Biochemist: The target is an SRPBCC family protein from Nitrososphaerota, possibly a single domain of it, with this sequence: MEPKFFHSGIVKKAVIIKAPMGKIWEKISKIAELSWLVGVKKTIFKSKTKQGVDTIRKITFDDGNIIEEHIVGWKKERYFSYIATSGLPLRAYHATISLKPLSKMTCQVTWQSYLNSEEMTKKQFSEFLHFMNSFYNDSLRNLKYSLEH

The starting design is a 93-residue minibinder: DDDDDDDLFDALKNYSPYGREFLKAYNDDDDDEESRKRAFDILAKIAEEVIDKSKKLSEETKRKKKEHLERIKNDKTHYISALLRLIMNVLFQ

Predicted complex (target, then binder):
């Protein structure tokens, strides 16, 4: 029987999108329009705001899982950051999606998060991290495709 | 360990003889569509083996998980994350 602990990790993925920064920001700043995220069934706001700090979104996935997220950082055309308050096997989850323009028509999008798990084995946490890395990668590829086609 | 992330990917080797082949395809830095499809196909074989070898799932639950696997395989997006989520759900019962 493997022992259970609290684990910490980082997930970081990036994609280069052949689109202007402003067009990418227009897409990602609509934080309830999440067709580019893998497996999202619907997203609703729990706040009166729809952008910026203190905005709250509730994301329902195709498998029935529900994640509530609070926006905690926002700089137009640069980044937004959020925490998850429920729906993940994590005691803490903080993520940032940020833009770095490479030219007028090319921008790097980076999605990075810091994770502190609920009590689990090292093997369970490893598998969760592999899922999170793959989820970021698949979703960012969707974002890239949607903005380049 | 100095190789904690690499050691964690190595856990897939314990479920199937295809695990090492998957890791090679998935870790390809060029990450082209052919390499992604190969990794997807290998991981789908691993997912089926994980379902079949489960001692915790009822036969009815195994049937439902295999139906879900078939839907993922037939989806033209070939999401590796969908396969990993399915594997996790079987293992974390």

How does it sit?

Structural biologist: Every structure and binding effect here is a computer prediction, not a measurement. The binder's fifth helix lies along a target helix, with L84, R85 and M88 against target F131. Binder I80 and S81 hydrogen-bond to target D138, which also forms a salt bridge with binder R36. Binder L8 and Y79 flank this patch.

Biochemist: What does Y to I at binder position 26 do?

Structural biologist: It ranks lower. Y26, in the second helix, only grazes target N133 and S134, yet the variant has no reliable pose. Such light contact doesn't explain the loss, though a beta-branched side chain may suit the helix poorly.

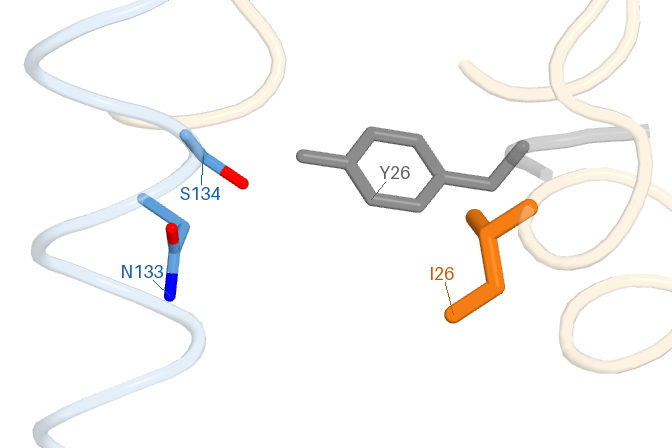
Y to I at position 26 near target N133 and S134, with the old side chain gray, the new one orange and target residues blue. Dashes in these pictures mark polar contacts in a single prediction; a bond that most other predictions lack is treated as absent in the text.

Biochemist: And R to Y at position 36?

Structural biologist: The predicted effect is negative. From the third helix, R36 pairs with target D138 and leans on R141 despite their like charges. With tyrosine, the binder cannot be placed with confidence, which suggests the salt bridge outweighs that repulsion.

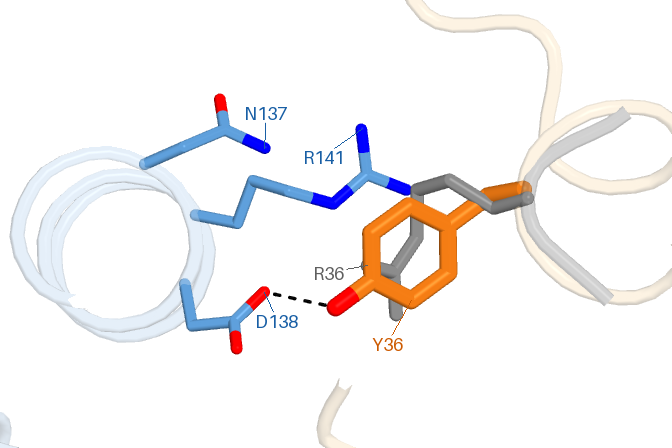
R to Y at position 36, with target N137, D138 and R141.

Biochemist: How about D to W at 31, I to K at 80 and M to I at 88 together?

Structural biologist: That is predicted to be damaging, and no dependable pose emerges. In the parent, loop residue D31 brushes target R141, the backbone of I80 bonds to D138, and M88 rests against E127, F128 and F131. Isoleucine may lack methionine's reach, but no replacement can be singled out.

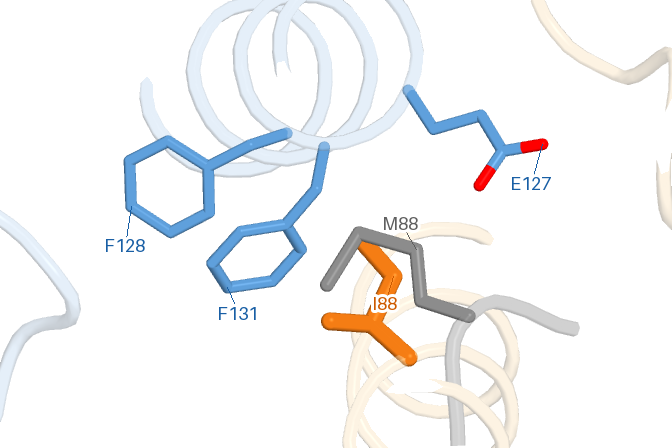
M to I at position 88, with target E127, F128 and F131.

Biochemist: What about L to W at position 8?

Structural biologist: This ranks higher and becomes the parent. In the first helix, L8 touches target S126 and H130, with a backbone hydrogen bond to S126. W8 lies against E127 and H130 instead, and its broad ring plausibly covers this surface better.

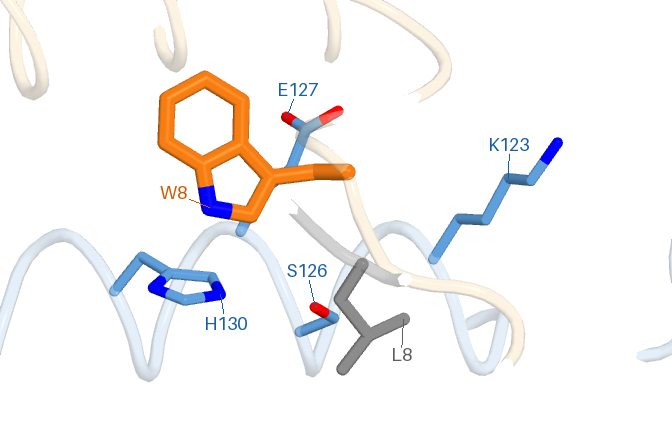
L to W at position 8, with the old binder laid onto the new pose beside target K123, S126, E127 and H130.

Biochemist: And L to A at position 91?

Structural biologist: It is predicted to be tolerated, ranking about level, so the parent stays. L91, late in the fifth helix, just reaches target E127, and alanine makes no lasting contact. There seems little to lose here.

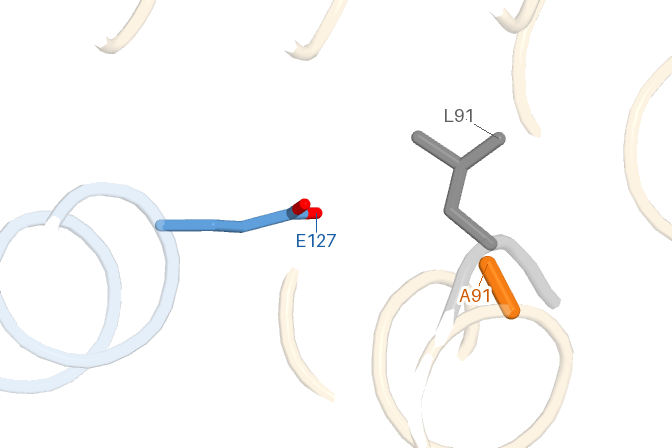
L to A at position 91, with target E127.

Biochemist: What follows from T to H at position 77?

Structural biologist: The predicted effect is positive, and H77 carries forward. In this loop, threonine has no persistent target contact, while histidine skims N142. A longer polar side chain could suit that amide, although so faint a touch hardly explains the gain.

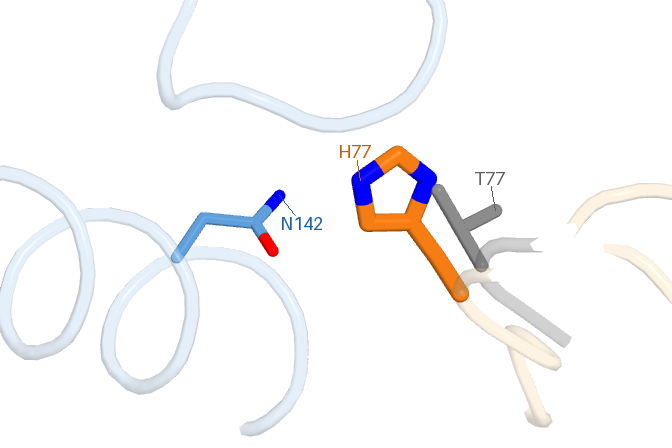
T to H at position 77, with target N142.

Biochemist: And Y to N at position 79, in the same loop?

Structural biologist: It is predicted to be advantageous, giving a new parent. Y79 contacts target V38, D138 and N142, hydrogen-bonding to the last. N79 keeps that bond and the V38 contact. Binder H77 now also bonds to N142 and K76 meets target Y145, although binder M88 leaves F128 and F92 leaves Q124. The smaller residue may let the loop settle closer.

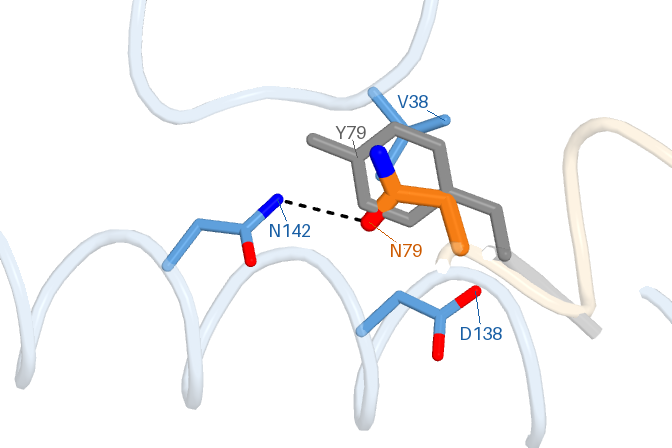
Y to N at position 79, with target V38, D138 and N142.

Biochemist: What about D to S at 7, Y to F at 26 and N to L at 27?

Structural biologist: The variant ranks higher, and all three are kept. D7 and N27 have no stable contacts, whereas S7 hydrogen-bonds to target E127 and L27 rests on H130. F26 lies against H130 and S134, where tyrosine only grazed S134. Binder W8 leaves H130 and gains a backbone bond to E127, while R85 loses its salt bridge to target D63. Removing an acid near E127 and covering H130 with nonpolar groups could both help, but the credit can't be divided.

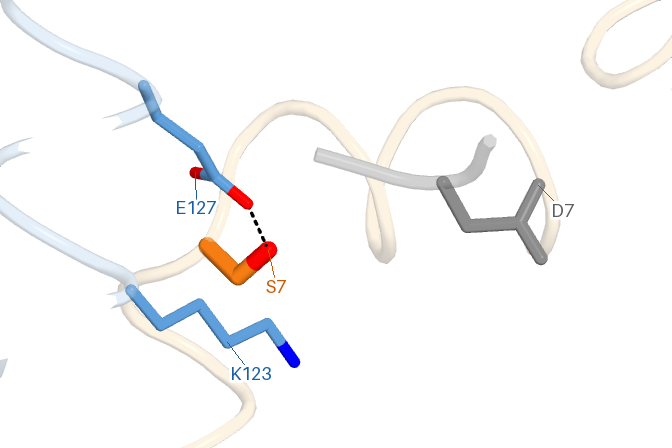
D to S at position 7, with the old binder laid onto the new pose beside target K123 and E127.

Biochemist: And D to W at 1, H to R at 68 and N back to Y at 79?

Structural biologist: Together they rank lower. Position 1 stays off the target. In the fourth helix, R68 turns histidine's contact with target D62 into a salt bridge, and Y79 adds packing against N142. But the pose shifts, pulling binder F26 off H130 and S134, and K76 off Y145. That fits the earlier preference for N79 without isolating it.

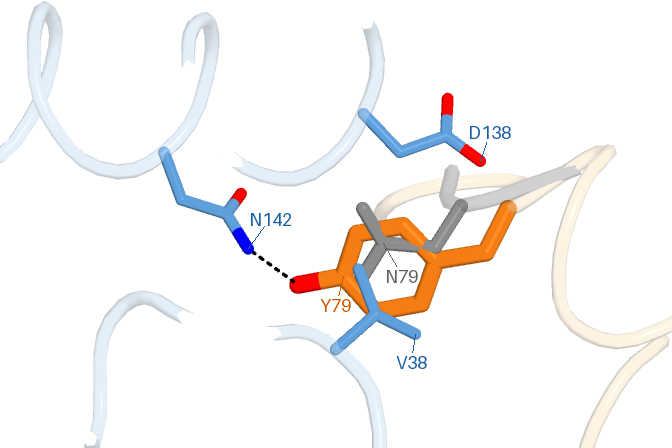
N to Y at position 79, with target V38, D138 and N142.

Biochemist: How do A to L at 25, D to N at 31 and E to D at 33 fare?

Structural biologist: Their predicted effect is positive, and this becomes the parent. Positions 25 and 31 make no regular target contact before or after. At 33, a salt bridge with target R141 dwindles to a faint touch. The contacts don't account for the improvement.

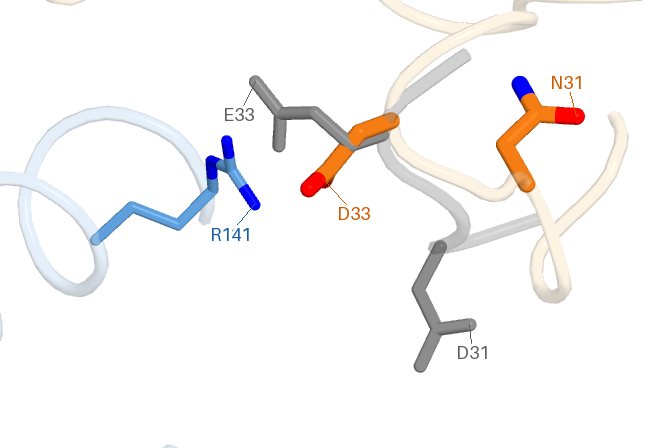
E to D at position 33 and D to N at 31, with target R141.

Biochemist: What about L to D at 27, H to T at 77 and N to G at 79?

Structural biologist: That ranks far lower. D27 scarcely reaches target H130, where leucine sat. T77 bonds to N142 through its backbone but loses histidine's packing against N142 and Y145. G79 gives up its bond to N142 and only brushes V38 and D138, while binder K76 lets go of Y145. Two patches weaken together, so either could be responsible.

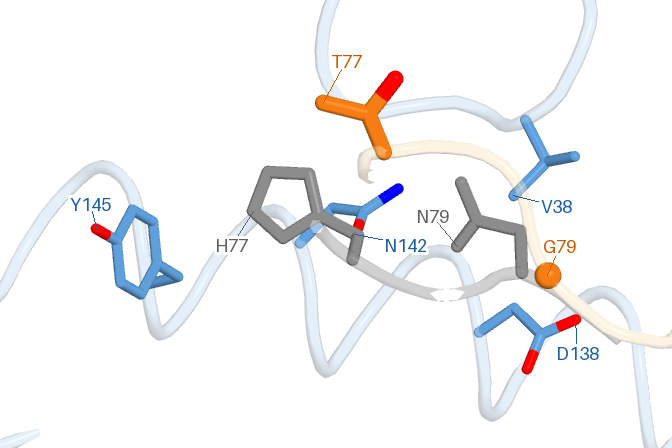
H to T at position 77 and N to G at 79, with target V38, D138, N142 and Y145.

Biochemist: And S to K at position 81?

Structural biologist: It is predicted to be severely damaging. S81 nestles against target S134 and F135, bonding to D138 through both backbone and side chain. The lysine variant has no trustworthy pose. The space probably cannot hold a long side chain, even one opposite in charge to D138.

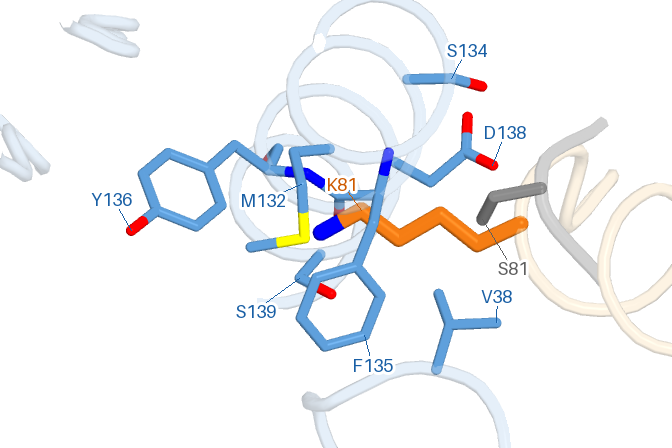
S to K at position 81, with the variant laid onto the earlier pose among target V38, M132, S134, F135, Y136, D138 and S139.

Biochemist: What does K to F at position 76 do?

Structural biologist: The predicted effect is roughly neutral, and K76 stays. Lysine lies against target Y145 and hydrogen-bonds to it, while phenylalanine keeps only the packing. Either the bond matters little or ring contact compensates.

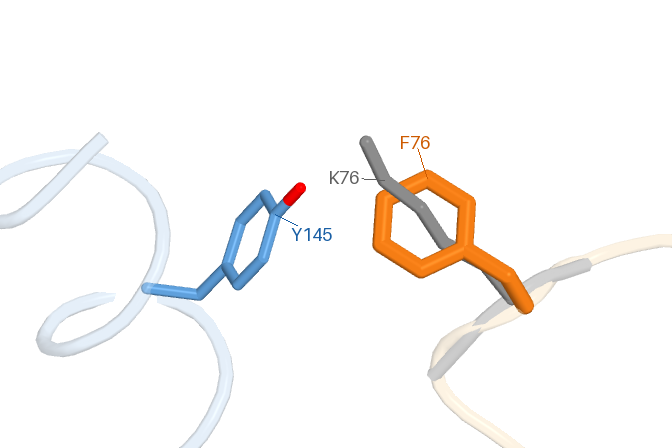
K to F at position 76, with target Y145.

Biochemist: And D to N at 4, F to P at 9 and A to I at 82?

Structural biologist: The predicted effect is strongly negative. Position 4 holds no contact either way. F9 touches target E127 and H130, but P9 keeps only E127. I82 presses on V38, which alanine merely skimmed. Salt bridges appear elsewhere, to target K13, R141 and D63, without rescuing the variant. Proline may disturb the first helix, or isoleucine may crowd the interface.

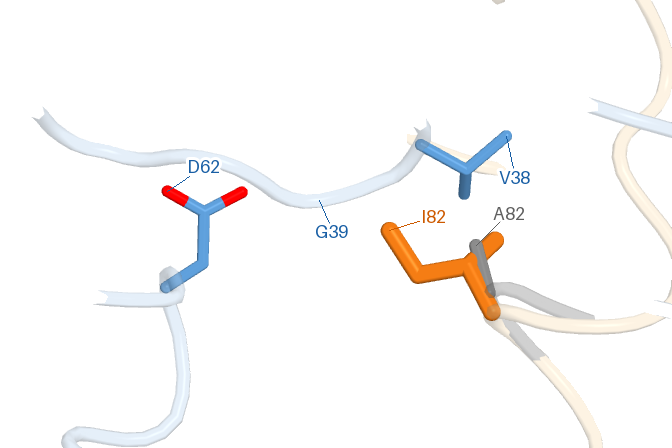
A to I at position 82, with target V38, G39 and D62.

Biochemist: What about D to M at position 4?

Structural biologist: It ranks about the same, so the parent is retained. D4, in the N-terminal loop, has no settled contact, and M4 gains a backbone hydrogen bond to target Q124. That bond doesn't use the side chain and seems to add little.

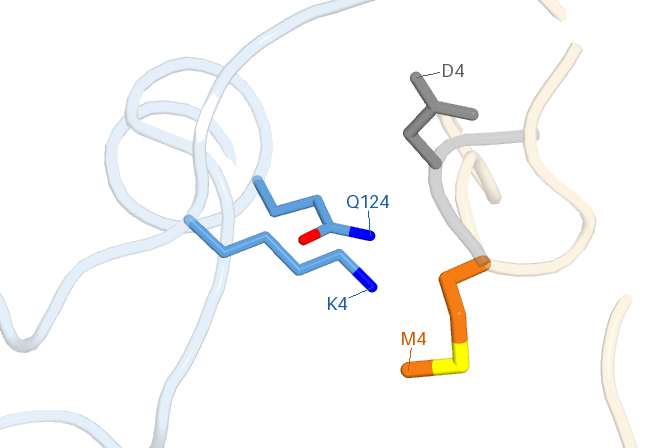
D to M at position 4, with the old binder laid onto the new pose beside target K4 and Q124.

Biochemist: Which design is best overall?

Structural biologist: The one carrying S7, W8, L25, F26, L27, N31, D33, H77 and N79. It ranks far higher than the start, with a confidently predicted interface: DDDDDDSWFDALKNYSPYGREFLKLFLDDDNDDESRKRAFDILAKIAEEVIDKSKKLSEETKRKKKEHLERIKNDKHHNISALLRLIMNVLFQ

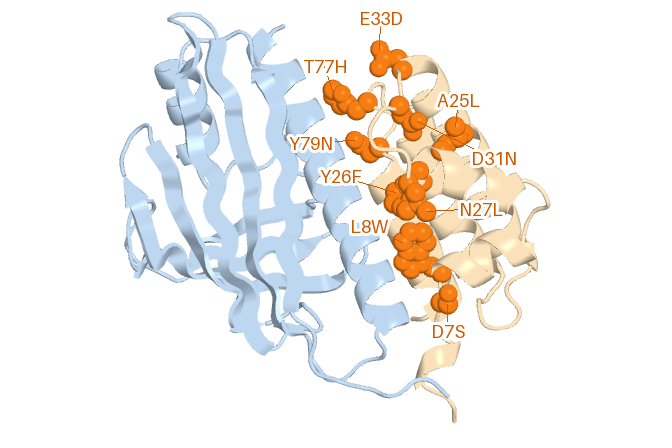
The final complex, with the target pale blue, the binder pale orange and side chains that differ from the start as orange spheres.

Biochemist: So what does this target want from a binder?

Structural biologist: The predictions favor nonpolar cover along its helix, with polar anchors alongside. Binder W8, L84 and M88 gather around target F131, while F9, F26 and L27 cover H130, and S7 bonds to E127. Target D138 is served by a small serine at binder position 81, the backbone at 80 and arginine at 36. Target N142 suits histidine at 77 and asparagine at 79, and Y145 accepts lysine or phenylalanine at 76.

The predictions argue against lysine at 81, tyrosine at 36 and isoleucine at 26. Proline at 9, isoleucine at 82, aspartate at 27 and glycine at 79 are suspect, though seen only in combinations. Additional salt bridges do not guarantee better predicted binding.